# Designing a minibinder for an Acinetobacter STN domain-containing protein

The target is an STN domain-containing protein from Acinetobacter.

Target sequence: MKKLACVLLLSLMATNTFAMPEYRTEMQERLKASKKLSFDFESGIAVGRVLGLFENYFGNINIIYDPKVDQDKEITIDTGFNNGLVTFEKVLHRANLQYQVVGPNTIKILPK

Starting binder: MSLEEIKREAREELERYLKEIEEVAKKDVPRIRFEFLFKAPGEEYPVRVRLEVPGDEASREVSANFLKRLLRDYFEQVIERLERRAREA

Every structure and outcome here is a computational prediction, with no lab measurement behind it.

## Val53 to Leu

Problem: With the starting binder as the template, what does Val53 to Leu do in its second strand?

Solution: Predicted affinity falls sharply. Val53 rests against the target's Lys35, but the leucine candidate cannot be docked with confidence. Valine's β-branched shape may suit the strand better, though no contacts are available to confirm this.

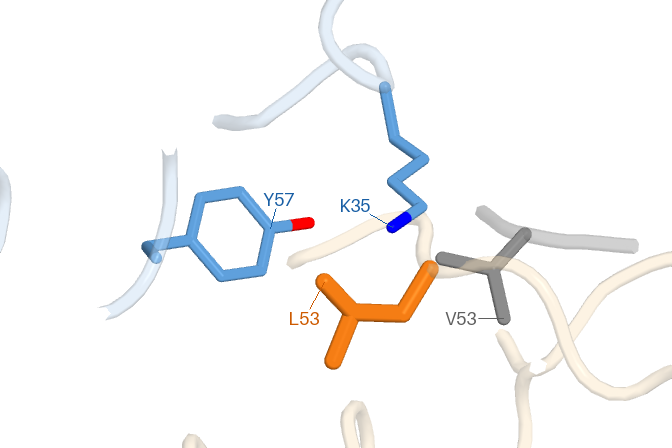
Val53 to Leu laid onto the earlier pose near target Lys35 and Tyr57, with the old side chain gray, the new one orange and target residues blue. Here and below, any dashes link polar atoms that lie close in one sampled model; the text follows the consensus of the predictions, so the two can differ.

## Leu51 to Ala, Glu52 to Leu, Gln77 to Met

Problem: How do Leu51 to Ala and Glu52 to Leu in that strand fare with Gln77 to Met in the second helix?

Solution: The candidate underperforms in silico and has no reliable pose. In the template, Leu51 lies against target Leu37 and Tyr57, Glu52 makes little contact, and Gln77 hydrogen-bonds to the backbone of target Gly44 and Ala46. Lost packing or lost hydrogen bonds could each be responsible.

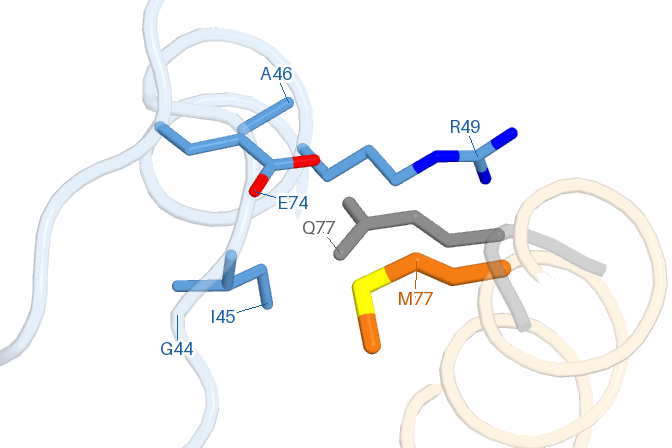
Gln77 to Met beside target Gly44, Ile45, Ala46, Arg49 and Glu74.

## Val62 to Trp

Problem: What follows from Val62 to Trp in the second helix?

Solution: Predicted binding is stronger, and this candidate becomes the template. Both side chains meet the target's Tyr57, but tryptophan offers a broad aromatic face. That probably covers the tyrosine better, even though binder Leu51 loses touch with it.

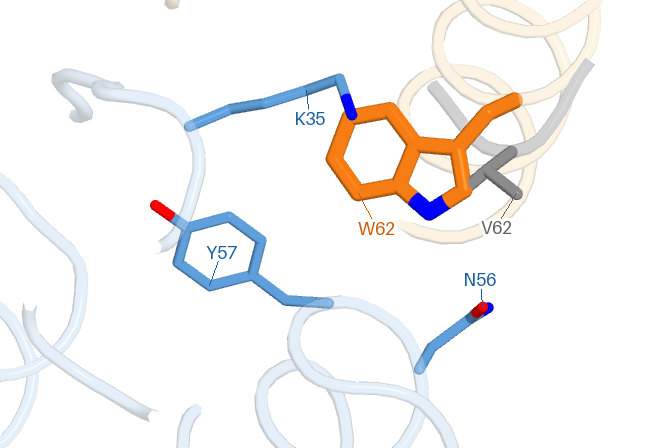
Val62 to Trp beside target Lys35, Asn56 and Tyr57.

## Glu76 to Asp

Problem: Does shortening an acid on this helix, Glu76 to Asp, matter?

Solution: Predicted affinity is about the same, so the template stays. Either acid only grazes the target's Arg49 here, leaving little to gain or lose.

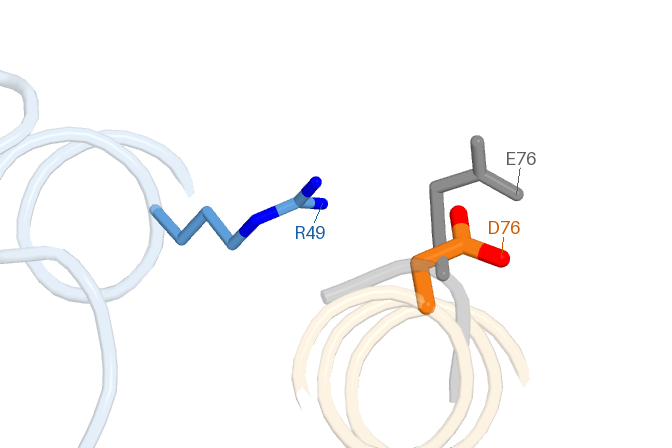
Glu76 to Asp beside target Arg49.

## Arg84 to Met

Problem: What does Arg84 to Met do near the helix's end?

Solution: The substitution is expected to reduce affinity. Arg84 forms a salt bridge with the target's Glu74, whereas uncharged methionine finds no lasting partner. The charge pair appears to contribute.

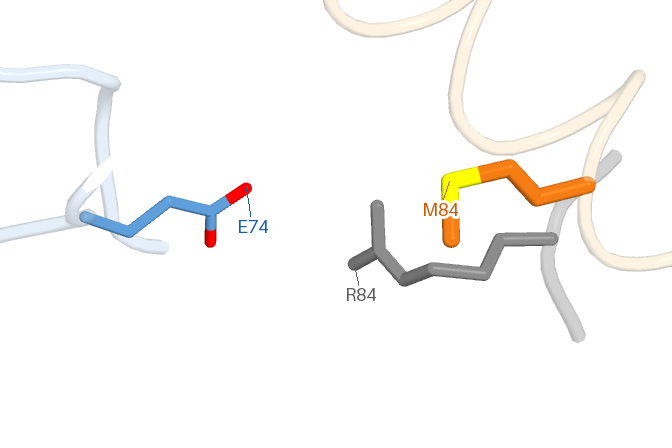
Arg84 to Met beside target Glu74.

## Glu43 to Lys, Arg69 to Tyr, Leu70 to Lys

Problem: What if Glu43 to Lys in a binder loop joins Arg69 to Tyr and Leu70 to Lys in the helix?

Solution: Predicted binding is far weaker, with no dependable pose. In the template, Glu43 hydrogen-bonds to target Ser43, Arg69 skims the target's helix, and Leu70 sits against target Leu53. A charge beside that leucine could be costly, but no substitution can be singled out.

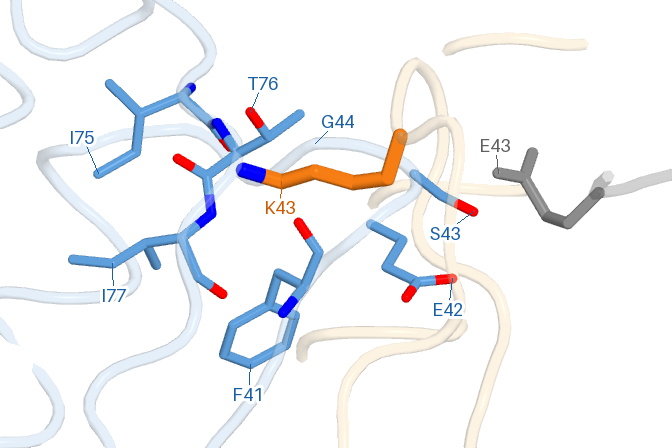
Glu43 to Lys laid onto the earlier pose, near target Phe41 to Gly44 and Ile75 to Ile77.

## Asp73 to Ala

Problem: How does the helix respond to Asp73 to Ala?

Solution: Predicted affinity rises, giving a new template. Asp73 forms a salt bridge with the target's Arg49, while alanine only brushes target Arg49 and Leu53. The contacts alone do not explain the gain. Perhaps a small, helix-favoring residue fits this spot better than a partly buried acid.

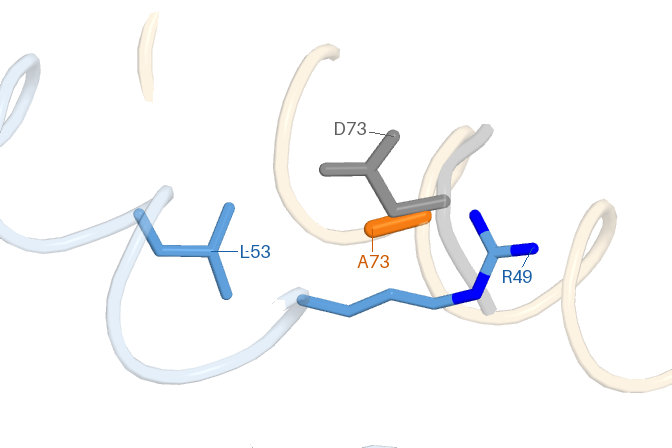
Asp73 to Ala beside target Arg49 and Leu53.

## Gln77 to Asn

Problem: What happens with a shorter amide in the helix, Gln77 to Asn?

Solution: Predicted affinity holds level, and the template keeps Gln77. Asparagine preserves the packing against target Ile45 and Arg49 and the hydrogen bonds to target Glu74 and the Ala46 backbone. The hydrogen bond to Arg49 goes, as does one from binder Tyr45 to target Ser43, at no evident cost.

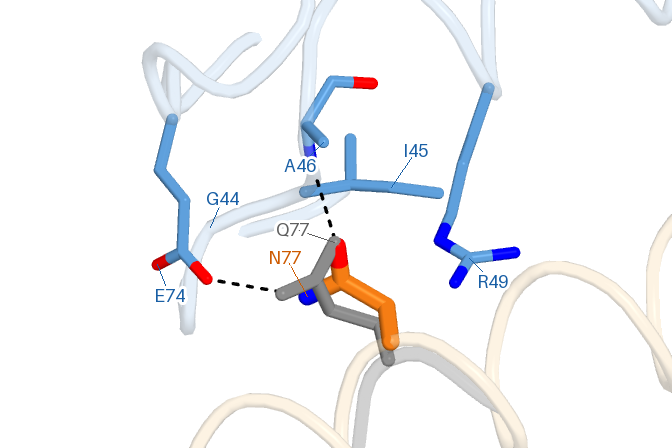
Gln77 to Asn beside target Gly44, Ile45, Ala46, Arg49 and Glu74.

## Trp62 to Ala

Problem: What is the effect of Trp62 to Ala?

Solution: This candidate underperforms badly in silico. Tryptophan leans on target Lys35 and Tyr57, and alanine holds neither. The binder shifts, gaining strand contacts while its Glu43 and Tyr45 let go of the target. Position 62 seems to need enough reach to anchor the helix.

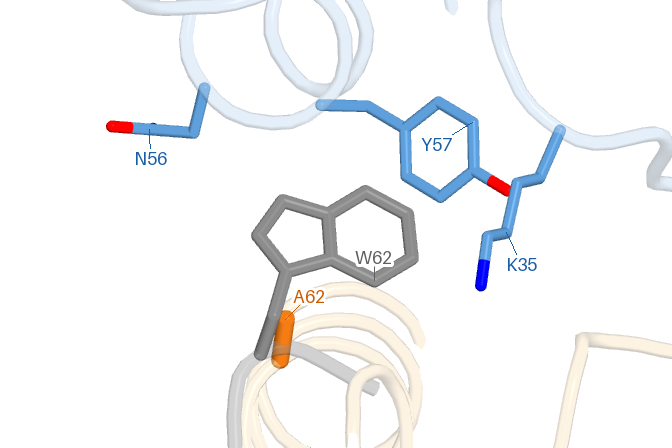
Trp62 to Ala beside target Lys35, Asn56 and Tyr57.

## Tyr74 to Asp

Problem: How does Tyr74 to Asp, midway along the helix, fare?

Solution: Predicted affinity is much lower. Tyr74 packs against the target's Phe41. Aspartate instead pairs with target Arg49 and touches Leu53, in a shifted pose that loses the binder's loop contacts. The new salt bridge apparently cannot replace aromatic packing.

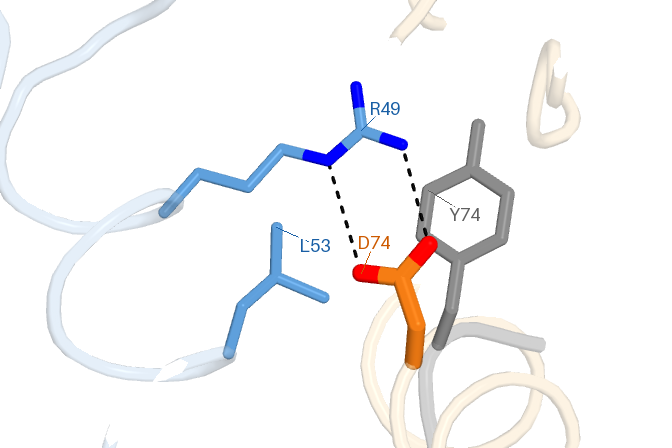
Tyr74 to Asp near target Arg49 and Leu53, with the old binder laid onto the new pose.

## Arg81 to Asp

Problem: What comes of reversing a charge on the helix with Arg81 to Asp?

Solution: Predicted affinity falls steeply. Arg81 hydrogen-bonds to the backbone of target Gly44 and forms a salt bridge with target Glu74. Aspartate can do neither and pairs with target Arg49 as the binder moves. Other contacts form, but they do not seem to compensate.

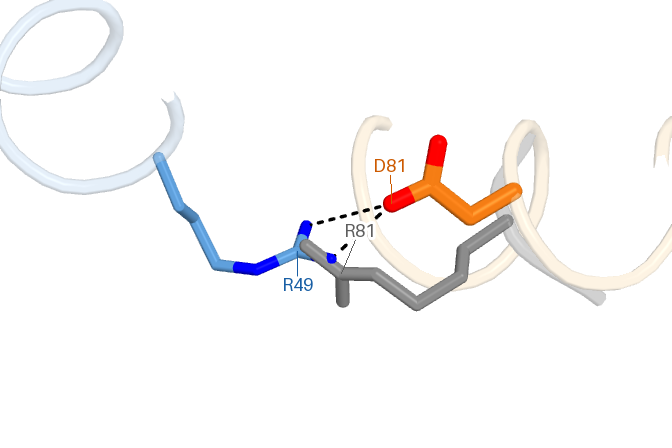
Arg81 to Asp near target Arg49, with the old binder laid onto the new pose.

## Glu76 to Gln

Problem: Does removing a charge with Glu76 to Gln make a difference?

Solution: Predicted binding is essentially unchanged, so Glu76 stays. In this template it forms a salt bridge with the target's Arg49, while glutamine simply rests against that residue. The charge pair looks dispensable.

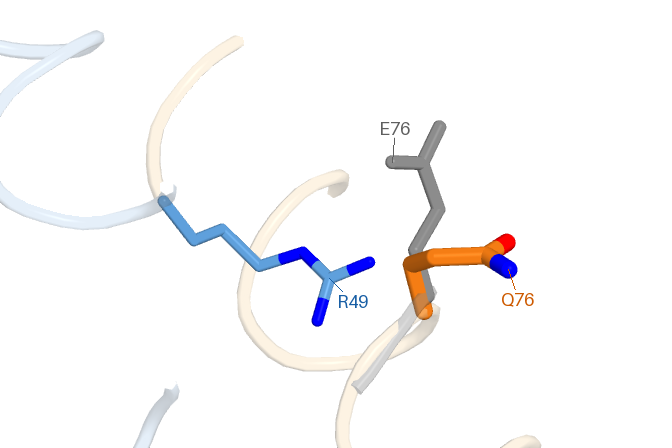
Glu76 to Gln beside target Arg49.

## Arg69 to Asp, Leu70 to Ala, Gln77 to Asn

Problem: How do Arg69 to Asp, Leu70 to Ala and Gln77 to Asn behave together in the helix?

Solution: The candidate outperforms the template in silico and replaces it. Arg69 hydrogen-bonds to target Asn56, whereas Asp69 bonds to target Tyr57. Ala70 gives up most of leucine's contact with target Phe41 and Leu53, and Asn77 keeps most of glutamine's partners.

The binder also slides along the target's strand. Its Arg48 now pairs backbone to backbone with target Glu42, its Arg31 reaches target Phe81, and its Glu43 and Tyr45 disengage. Asn77 alone was neutral, so the gain probably involves the other substitutions, but their shares are unknown.

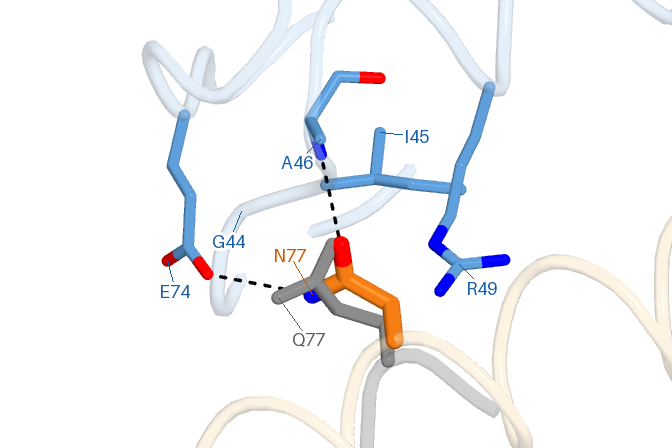
Gln77 to Asn beside target Gly44, Ile45, Ala46, Arg49 and Glu74.

## Trp62 to Gln

Problem: What does Trp62 to Gln do in this template?

Solution: Predicted affinity stays much the same, and Trp62 is retained. Glutamine loses tryptophan's contacts with target Lys35 and Leu37, but still lies against Tyr57 and hydrogen-bonds to its backbone. A long polar side chain can apparently stand in for the ring here.

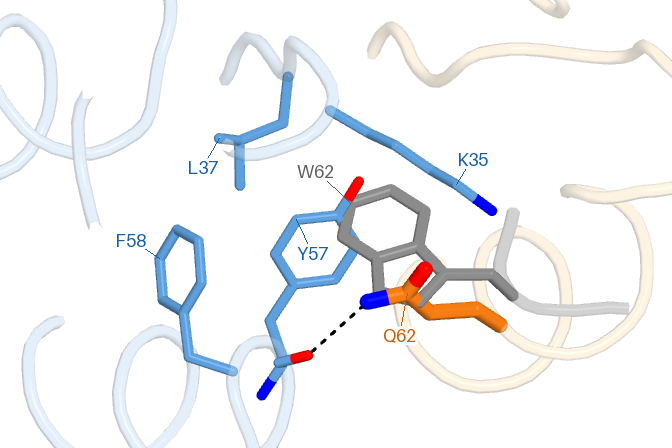
Trp62 to Gln beside target Lys35, Leu37, Tyr57 and Phe58.

## Ala73 to Val

Problem: What results from Ala73 to Val in the helix?

Solution: The substitution is expected to reduce affinity greatly. Valine presses against target Arg49 and Leu53, where alanine makes only light contact. Meanwhile, binder Arg48 and Arg50 lose their backbone bonds to target Glu42 and Asp40. The bulk may disturb strand pairing, which fits alanine also doing better than aspartate.

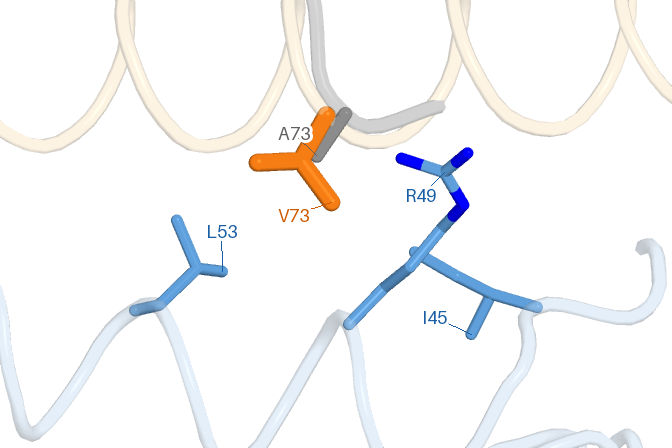
Ala73 to Val beside target Ile45, Arg49 and Leu53.

## Asp28 to Pro, Tyr45 to Phe, Val47 to Ala

Problem: What if Asp28 to Pro and Tyr45 to Phe in the binder's loops accompany Val47 to Ala in its second strand?

Solution: Predicted binding is weaker. Position 28 has no steady target contact either way. Phe45 engages target Glu42 and Ser43, while position 47 trades target Ser43 for Phe41. Binder Arg48 returns to target Asp40, so the earlier strand alignment may be part of the cost, with no single substitution clearly responsible.

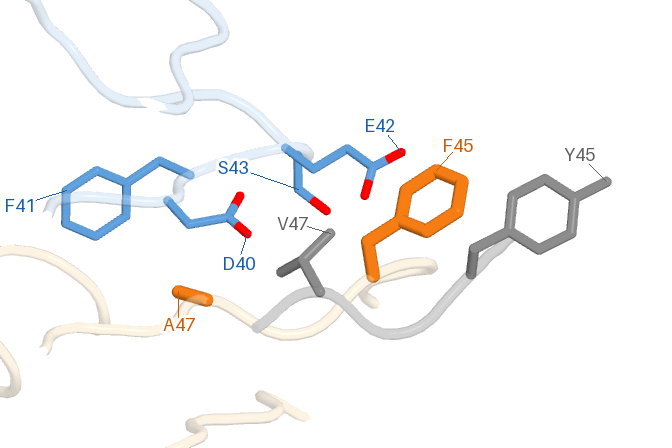
Val47 to Ala and Tyr45 to Phe near target Asp40, Phe41, Glu42 and Ser43, with the old binder laid onto the new pose.

## Val49 to Thr

Problem: Does adding a hydroxyl to the strand with Val49 to Thr change anything?

Solution: The candidate roughly matches the template in silico, and Val49 remains. Both residues sit against the target's Phe41, probably because they share a β-branched shape.

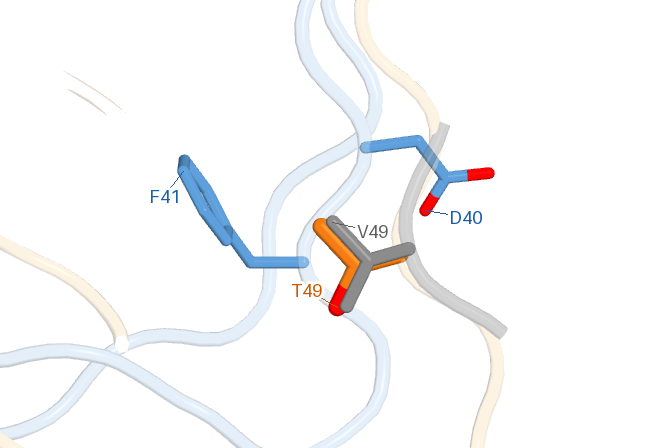
Val49 to Thr near target Asp40 and Phe41, with the old binder laid onto the new pose.

## Arg50 to Val, Trp62 to Phe, Ala70 to Met

Problem: How does Arg50 to Val in the strand combine with Trp62 to Phe and Ala70 to Met in the helix?

Solution: Predicted affinity is far lower. Val50 loses arginine's salt bridges to target Asp40 and Asp78, and its backbone pairs with target Ser38 as the strand slips back. Phe62 keeps target Lys35 and Tyr57 but loses Leu37, while Met70 reaches target Phe39, Phe41 and Leu53. Lost charges and added bulk are both plausible causes.

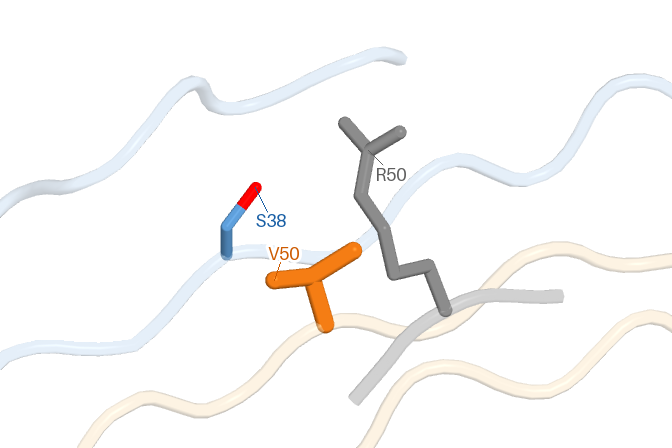
Arg50 to Val near target Ser38, with the old binder laid onto the new pose.

## What the predictions favor

The best design carries Val62 to Trp, Arg69 to Asp, Leu70 to Ala, Asp73 to Ala and Gln77 to Asn. Its predicted binding is far stronger than the starting binder's, and its interface is modelled with confidence.

Final binder: MSLEEIKREAREELERYLKEIEEVAKKDVPRIRFEFLFKAPGEEYPVRVRLEVPGDEASREWSANFLKDALRAYFENVIERLERRAREA

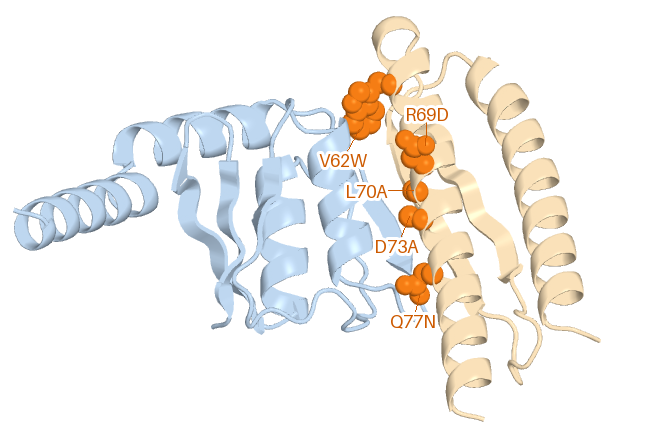
The final complex, with the target pale blue, the binder pale orange and side chains that differ from the start as orange spheres.

The predictions favor a binder strand whose Arg48, Arg50 and Glu52 pair through their backbones with target Glu42, Asp40 and Ser38. The two arginines also meet the target's acids, while valine or threonine at binder position 49 covers target Phe41.

On the binder's helix, they favor tryptophan or glutamine at 62 to reach target Tyr57, and tyrosine at 74 against target Phe41. Phe66 lies on the target's hydrophobic patch, though it is never varied. Alanine suits position 73, either amide serves at 77, and arginines at 81 and 84 pair with target Glu74. Position 76 is tolerant, while Asp69 and Ala70 are supported only as part of a combination.

The substitutions to avoid in the binder are leucine at 53, alanine at 62, valine at 73, aspartate at 74 or 81, and methionine at 84. Salt bridges to target Arg49 appear to earn little, and the predictions do not favor giving up shape fit or other anchors to make them.